We begin with a nanobody designed against an ASCH domain-containing protein. How does it sit on that target? The prediction settles on no reliable placement, so we start without contacts to inspect.

Here is the starting binder: EVQLVESGGGLVQPGRSLTLSCAASGFTGRFKKVGWYRQAPGKQRELVAAISKKLKFYADSVKGRFTISRDNAKNSIYLQMNSLRPEDTALYYCAAPKTFLPGGPDYWGQGTQVTVSS

And here is the target: MKALTVQQPWAWAIFHGKRVENRTQLWSYRGPLAIHAGARWSDRGEDSFLVRSAFREHNRWWDGRTTLPRDPFEMGAIIGVVDLVDVHPDGKRCCPPWGESGYVEHGGRERRRITHLVLENPRALAEPIPCKGALGLWNVPTDIVETINAAVIP

Computed backbone of the complex, before any changes:
């Protein structure tokens, strides 16, 4: 099983309506994808209207007027599984609203076209699985795969 | 099948106490985040108290009067309600999410009525 490390709150959003992840790589892998919530927080994600709207919808105790509270979000753990069904470059804003358009600066001055990872069938875990992440697509250790399969909410 | 069953409601005079219990069954894992909600007639359902692994939350209207607790061995959650007021009159629900992810509950009990009246 492959995994992808995603910063919070974006990782949470994948299980609350975010069906497209934005990267710059064109990976050939398709199939089950473990979502690992990274150790770092995304300020861009915190300020996202789409993320804030999804959080407000699912957390009605929050009035939407403050910064997004960080304490409820799990960090440094696998939080669920999705199906990675397609990977393609952005084509004329092809995946609204979560598919972003344009280019991302990568490694200094190089610009790379945004790619869309199309995600389906989000299945959150009942419990987080603490583990270290890695860059790009990484292989989930066999013992953790067994734990994921036992903990996935149908 | 996941089930949440509340008990302990009743009719009490103002200033008295009640203890609500919530028994949980059918969870694939141990339930970690459980909340007590209430709904008064004509009002929306509101969060009263919640408990997670390390943290407790209380609505401002019940702080200092209500205490949430958990018995993991019995898969049970309790709400101790002291110094009850007529405005605490409501149908009280136990609720839990499917997951640890932030969000509203997915499983609800049928509720237990609390009536605070002279």
């Amino acid at each position: 099983m492959k995994a992808l490390t995603v910063q919070q709150p974006w990782a949470w959003a994948i299980f609350h309506g975010k069906r497209v992840e934005n990267r710059t790589q064109l990976w050939s892998y398709r199939g089950p994808l473990a979502i690992h919530a990274g150790a770092r927080w995304s300020d861009r994600g915190e300020d996202s209207f789409l993320v804030r709207s999804a959080f407000r919808e699912h957390n009605r105790w929050w009035d939407g007027r403050t910064t997004l509270p960080r304490d409820p979000f799990e960090m440094g753990a696998i939080i669920g599984v999705v199906d990675l069904v397609d990977v393609h470059p952005d084509g004329k804003r092809c995946c609204p609203p979560w598919g972003e358009s344009g280019y991302v600066e990568h490694g200094g001055r190089e610009r790379r076209r945004i790619t869309h990872l199309v995600l389906e069938n989000p299945r959150a875990l009942a419990e987080p699985i603490p583990c270290k992440g890695a860059l790009g697509l990484w292989n989930v250790p066999t013992d953790i795969v067994e734990t994921i399969n036992a903990a996935v909410i149908p | 099948e996941v089930q949440l069953v509340e008990s302990g409601g009743g009719l009490v005079q103002p200033g008295r106490s009640l203890t609500l219990s919530c028994a949980a069954s059918g969870f694939t894992g141990r339930f970690k985040k459980v909340g007590w909600y209430r709904q008064a007639p004509g009002k929306q359902r509101e969060l009263v108290a919640a408990i997670s692994k390390k943290l407790k939350f209380y609505a401002d209207s019940v702080k200092g009067r209500f205490t949430i607790s958990r018995d993991n061995a019995k898969n049970s959650i309790y709400l101790q309600m002291n110094s009850l007021r007529p405005e605490d009159t409501a149908l009280y629900y136990c609720a839990a999410p499917k997951t640890f992810l932030p969000g509203g509950p997915d499983y609800w009990g049928q509720g237990t009525q609390v009536t605070v009246s002279s």

Every structure and binding effect we discuss is computed, not measured. Residues are numbered sequentially along each chain, without an antibody scheme. Each candidate is made from, and compared with, the best design so far, which we call the incumbent.

## Candidate 1: F100L

We first trade an aromatic ring for a smaller, branched side chain in the binder's CDR3, with F100L. What Phe100 touches is unknown at this stage. The predicted verdict is an impaired binder. The candidate has no reliable placement either, so contacts cannot tell us why.

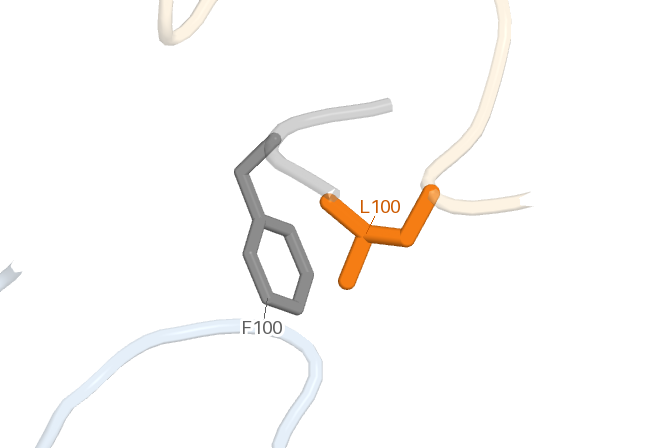
F100L, with the old binder laid onto the new pose, the old side chain gray and the new one orange; target residues, blue in close-ups, are too distant to appear here. Here and below, any dashes link polar atoms that lie close in one sampled model; the text goes by what most predictions agree on, which may be fewer bonds.

## Candidate 2: K33R, K98L, L101I

Next come K33R in CDR1, and K98L and L101I in CDR3, all at positions without known partners. With these in place, the binder is predicted to underperform the incumbent. Its position stays uncertain, and we cannot separate the lost charge from the changes in shape.

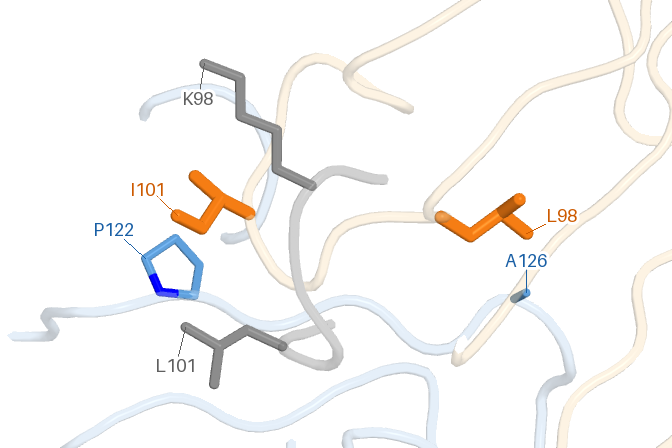
L101I and K98L beside target Pro122 and Ala126, with the old binder laid onto the new pose.

## Candidate 3: T99M, P102L

T99M and P102L put larger hydrophobic side chains into CDR3, whose contacts we still cannot assign. With the incumbent as the baseline, the pair lowers predicted affinity. No trustworthy structure emerges to explain the loss, and we keep the starting design.

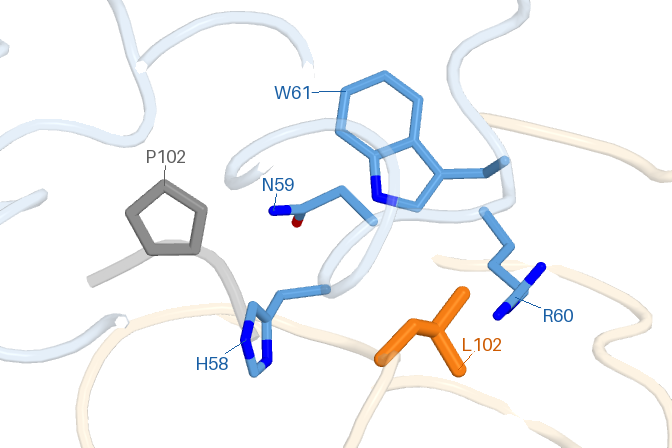
P102L near target His58 through Trp61, with the old binder laid onto the new pose.

## Candidate 4: S52V

In CDR2, S52V replaces a small polar serine, its partners unknown, with a hydrophobic valine. Given this mutation, we would expect improved binding, and the candidate becomes the incumbent.

Now we have a pose to read. The binder's Val52 rests against target Trp61 and Pro72. Both offer nonpolar ring surfaces, which probably suit valine's methyl groups better than a hydroxyl that needs a hydrogen-bond partner. Because this mutation comes alone, it gets the credit.

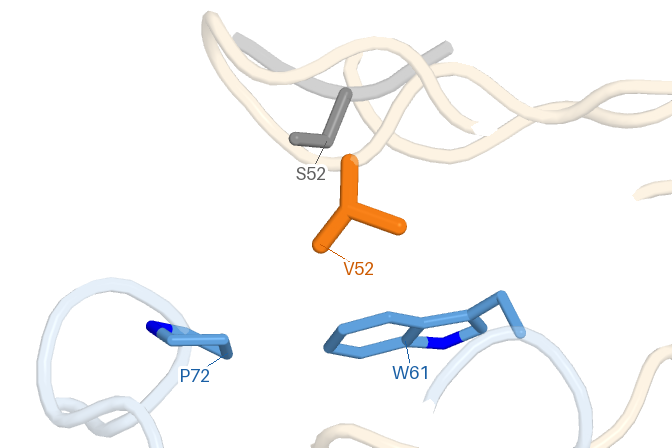
S52V beside target Trp61 and Pro72, with the old binder laid onto the new pose.

## Candidate 5: R30P, F100L, P102N

Here R30P in CDR1 joins F100L and P102N in CDR3. In the incumbent, Arg30 only grazes target Glu127, while Phe100 lies against target Glu74, Ile79 and the stretch from Leu125 to Pro128. Pro102 makes a backbone hydrogen bond to target Trp12 and nestles against the target's Trp12, Phe55, Pro72 and Phe73.

On evaluation, the combination badly hurts predicted binding, and the pose is no longer dependable. Losing the well-packed phenylalanine is a plausible cause, though either proline change could contribute.

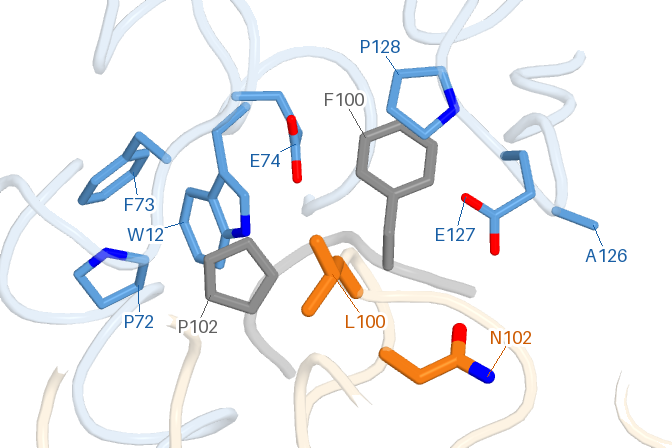
F100L and P102N among target Trp12, Pro72 through Glu74, and Ala126 through Pro128.

## Candidate 6: F57N, P102D

F57N removes a CDR2 ring that leans on target Trp61. P102D puts a negative charge where the proline meets target Trp12, Phe55, Pro72 and Phe73. The computed verdict is an improved binder, and both mutations carry forward.

Asn57 still lies against Trp61 and adds a hydrogen bond to its backbone. Asp102 hydrogen-bonds to target Trp12 and His16, and packs against His16 and His58. Tryptophan and histidine have ring NH groups, natural partners for a carboxylate.

The rest of the interface adjusts too. Binder Lys33 gains a hydrogen bond to the backbone of target Pro72, the backbone of binder Lys54 bonds to target Asp71, and binder Ala50 meets Trp61. Meanwhile, binder Lys98 leaves target Ile153, and binder Thr99 leaves target Ala124 and Leu125. The new polar contacts likely outweigh those losses, but we cannot credit either mutation alone.

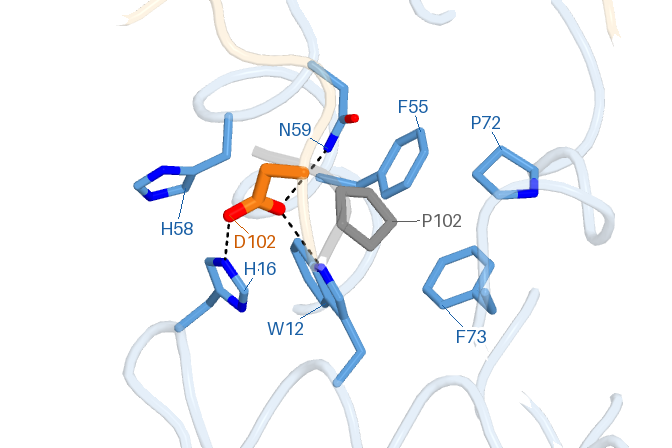
P102D with target Trp12, His16, His58 and other nearby residues.

## Candidate 7: F100P

F100P takes away the CDR3 ring that covers target Glu74, Ile79 and Leu125 through Pro128. With proline in place, modelled binding falls far short of the incumbent's, and the binder cannot be placed with confidence. Proline probably cannot span that patch, and its constrained backbone may also bend the loop.

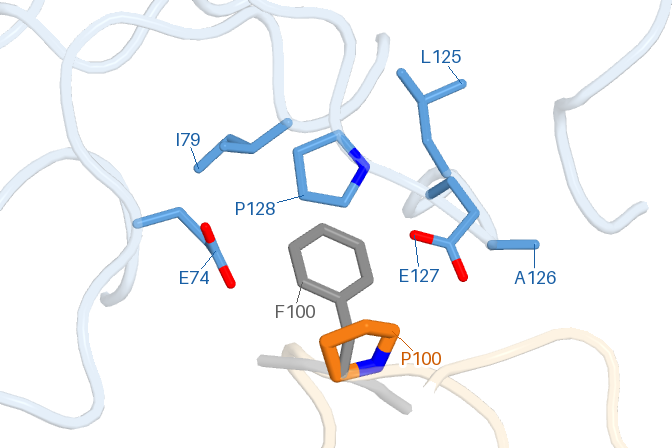
F100P against target Glu74, Ile79 and Leu125 through Pro128.

## Candidate 8: G103H

Further along CDR3, G103H adds a ring to a glycine whose backbone hydrogen-bonds to target Asn59. Relative to the incumbent, it sharply lowers predicted affinity. We get no reliable pose, so we can only infer that this spot needs glycine's small size or its freedom to take unusual backbone angles.

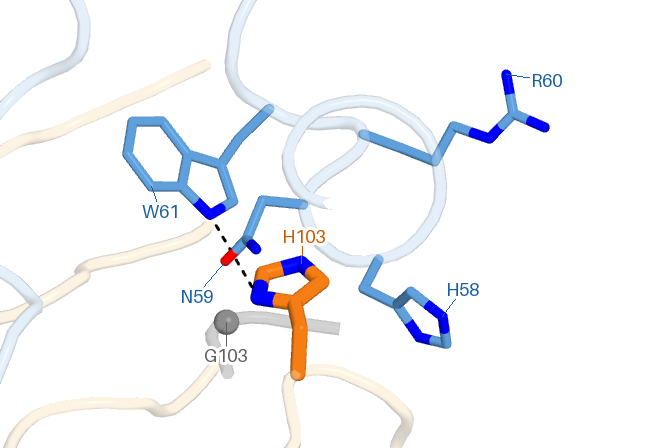
G103H beside target His58, Asn59, Arg60 and Trp61.

## Candidate 9: F100L

F100L returns alone, now in an incumbent where Phe100 sits on the target patch around Ile79 and Leu125. Given this mutation, expected binding is greatly diminished, and the placement becomes uncertain. Leucine is hydrophobic too, so the patch seems to ask for something more, probably the reach and broad, flat face of the ring.

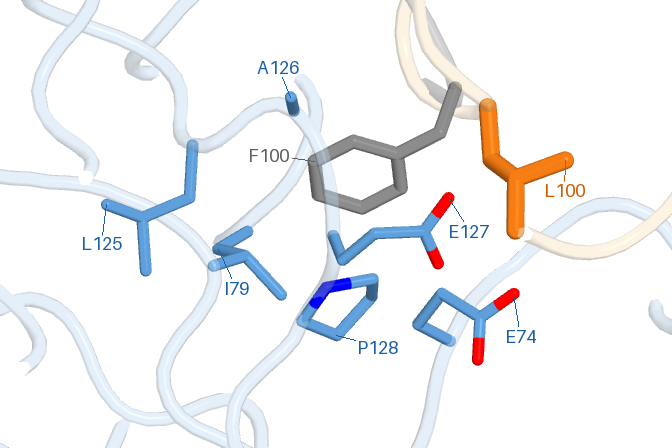
F100L against target Glu74, Ile79 and Leu125 through Pro128.

## Candidate 10: G29Y, V34M, K54R

Now we combine G29Y and V34M in CDR1 with K54R in CDR2. Gly29 just brushes target Glu127, Val34 has no consistent target contact, and Lys54 bonds through its backbone to target Asp71. In the computed evaluation, the set helps binding, and all three mutations join the incumbent.

Neither Tyr29 nor Met34 holds a lasting contact with the target. Arg54 keeps the backbone bond and adds both packing and a salt bridge with Asp71. Arginine's broad, charged tip pairs well with a carboxylate, making this the most visible explanation, although the CDR1 mutations could act indirectly.

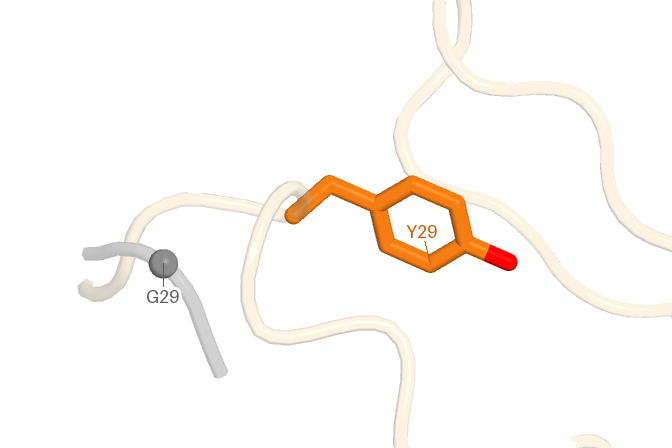
G29Y, with the old binder laid onto the new pose and no target residue near enough to draw.

## Candidate 11: R30P, G103H

R30P changes the CDR1 arginine that skims target Glu127, and G103H changes the CDR3 glycine bonded to target Asn59. The predicted verdict is a severely impaired binder, with no dependable pose. G103H has a similar effect alone, so we learn little about the proline.

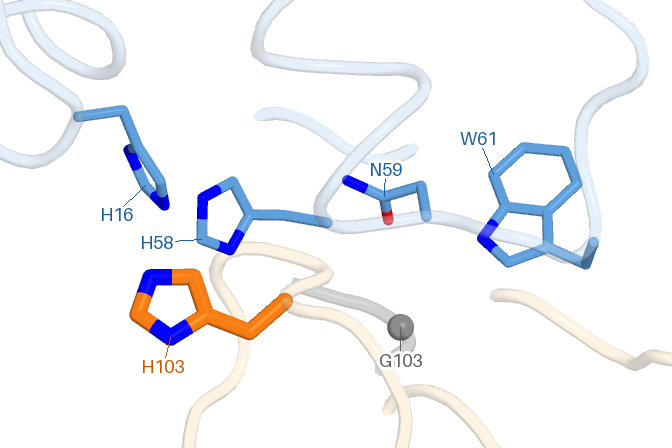
G103H near target His16, His58, Asn59 and Trp61, with the candidate laid onto the earlier design's pose.

## Candidate 12: G104W, P105S

G104W and P105S alter the next stretch of CDR3. Gly104 pairs backbone to backbone with target His58 and Arg60, while Pro105 rests on Arg60 and bonds to it through its own backbone. With both mutations in place, the binder is predicted to trail the incumbent by a wide margin.

Trp104 reaches target Trp61, but those backbone bonds disappear, and Ser105 finds no stable partner. Binder Lys33 also shifts from target Pro72 to Asn59. Added hydrophobic bulk apparently cannot make up for a close fit between the backbones, though the two mutations are not separated here.

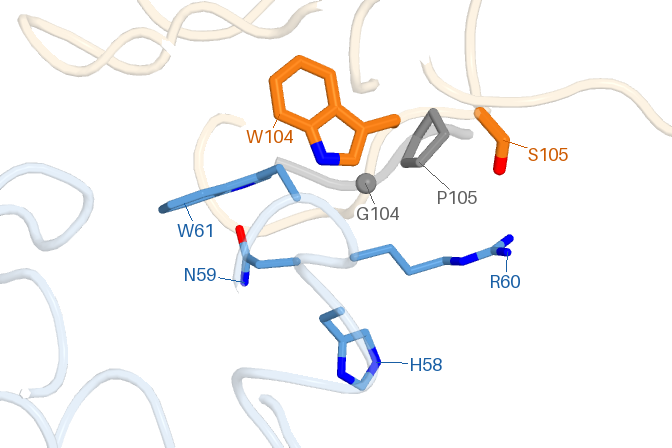
G104W and P105S along target His58 through Trp61.

## Candidate 13: K56T, F100L, G103H

K56T changes a CDR2 lysine with no regular target partner. It comes with F100L, at the target's Ile79 patch, and G103H, beside target Asn59. Taking the incumbent as the baseline, computed affinity drops steeply, and no convincing pose remains. Either CDR3 mutation could account for that, leaving the effect of Thr56 unknown.

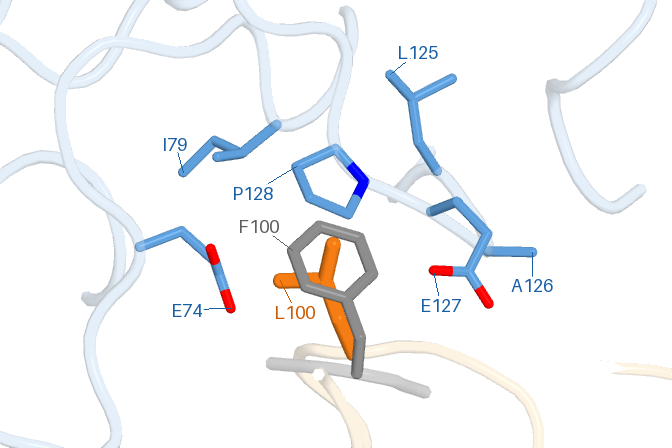
F100L in this combination, beside target Glu74, Ile79 and Leu125 through Pro128.

## Candidate 14: R30A, K53Q, G104T

R30A, K53Q and G104T change one residue in each CDR. Arg30 lightly touches target Glu127, and Gly104 bonds to the backbones of target His58 and Arg60. Lys53 packs against target Asp71 and Pro72, bonds to the Asp71 backbone and forms a salt bridge with target Glu74. Given these mutations, we would expect much weaker binding.

Ala30 makes no persistent contact. Gln53 holds on to Asp71 but loses Pro72 and, being neutral, the salt bridge. Thr104 keeps the bond to His58 but loses the one to Arg60. Binder Arg54 also gives up its salt bridge and hydrogen bond with Asp71. Weaker charge pairing and a disturbed CDR3 backbone may both contribute.

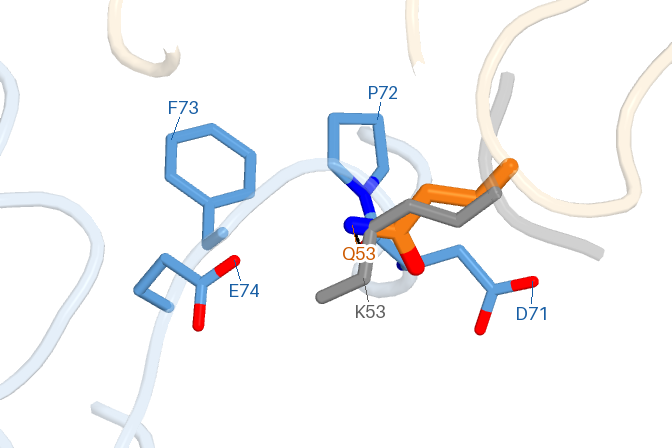
K53Q beside target Asp71, Pro72, Phe73 and Glu74.

## Candidate 15: F100L

We now see F100L alone in the incumbent that carries Arg54, where Phe100 still covers target Glu74, Ile79 and Leu125 through Pro128. When evaluated, it greatly hurts modelled binding and leaves the placement unresolved. The added salt bridge in CDR2 apparently does not make the ring dispensable.

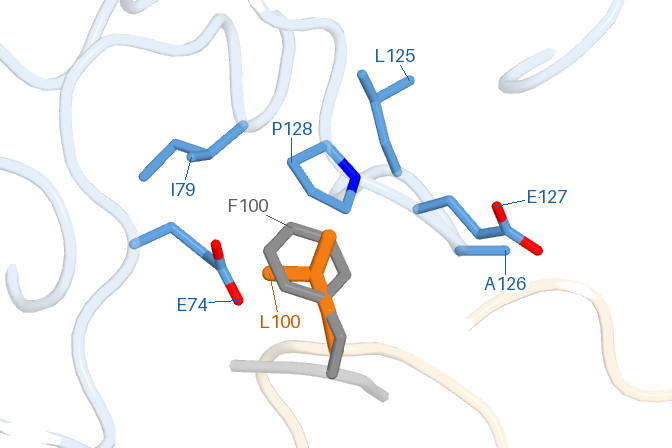
F100L with target Glu74, Ile79 and Leu125 through Pro128.

## Candidate 16: L55T, F100L, G103H

L55T puts a smaller, polar residue where the binder's Leu55, in CDR2, presses on target Trp61. Alongside it, F100L and G103H again alter the residues facing target Ile79 and Asn59. The computed verdict is a heavily impaired binder that cannot be reliably positioned. Threonine may weaken the packing on Trp61, but the CDR3 mutations are probably explanation enough.

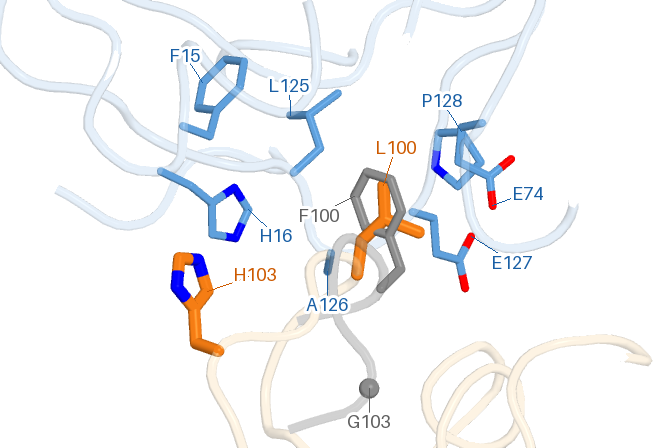
F100L and G103H with target Phe15, His16, Glu74 and Leu125 through Pro128.

## Candidate 17: D102E, G103L

In CDR3, D102E lengthens the aspartate that now hydrogen-bonds to target Trp12, His16 and Asn59, and G103L enlarges the glycine bonded to Asn59. With this pair in place, the binder is predicted to fall well below the incumbent.

Glu102 loses those hydrogen bonds and only grazes His16. Leu103 packs against target Asn59 and Trp61 but lacks the backbone bond, while binder Leu101 loses its packing on Trp12 and His16. The charge is unchanged, so geometry is the likely problem, whether from the longer acid, the bulkier neighbor or both.

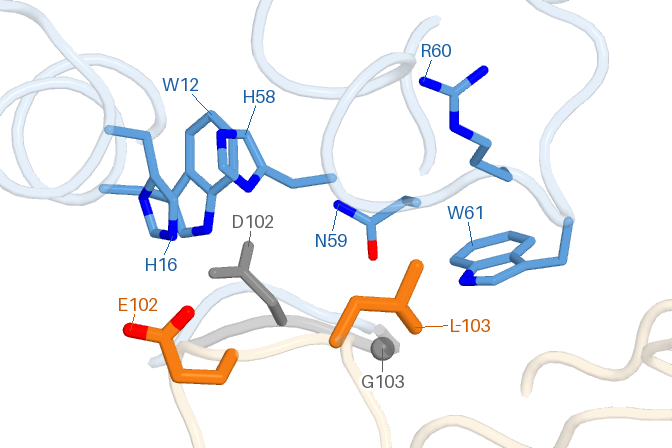
D102E and G103L among target Trp12, His16 and His58 through Trp61.

## What the target asks of a binder

The best design overall is candidate 10, carrying G29Y, V34M, S52V, K54R, F57N and P102D. Its predicted binding is far better than the starting design's, although confidence in its interface is only moderate.

Here is its sequence: EVQLVESGGGLVQPGRSLTLSCAASGFTYRFKKMGWYRQAPGKQRELVAAIVKRLKNYADSVKGRFTISRDNAKNSIYLQMNSLRPEDTALYYCAAPKTFLDGGPDYWGQGTQVTVSS

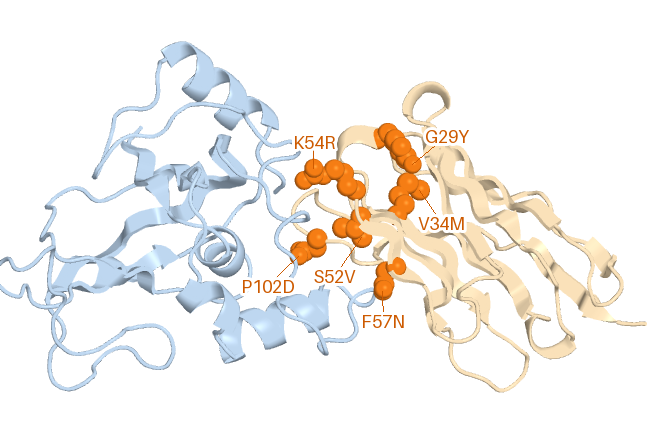
The whole final complex, with the target pale blue, the binder pale orange and the side chains that differ from the start as orange spheres.

In CDR3, the predictions favor phenylalanine at position 100, covering the target's Ile79 and Leu125 through Pro128. Beside it, hydrophobic Leu101 rests on target Trp12, Phe15, His16, Ile79 and Ala124, and a short acid at 102 reaches Trp12, His16 and Asn59. The binder's Gly103, Gly104 and Pro105 then lay their backbone along target His58 through Arg60.

Around CDR2, they favor a compact hydrophobic residue at 52, against target Trp61 and Pro72. Binder Ala50, Leu55, Asn57 and framework Leu47 also gather around that tryptophan, with the asparagine bonding to its backbone. Positive side chains at binder positions 53 and 54 pair with target Glu74 and Asp71, while binder Lys33 bonds to the Pro72 backbone.

The clearest things to avoid, by these predictions, are leucine or proline at 100 and histidine at 103, each tested alone. Evidence from combined mutations also argues against other bulk at 103 or 104, replacing Pro105, lengthening the acid at 102 and removing the charge at 53.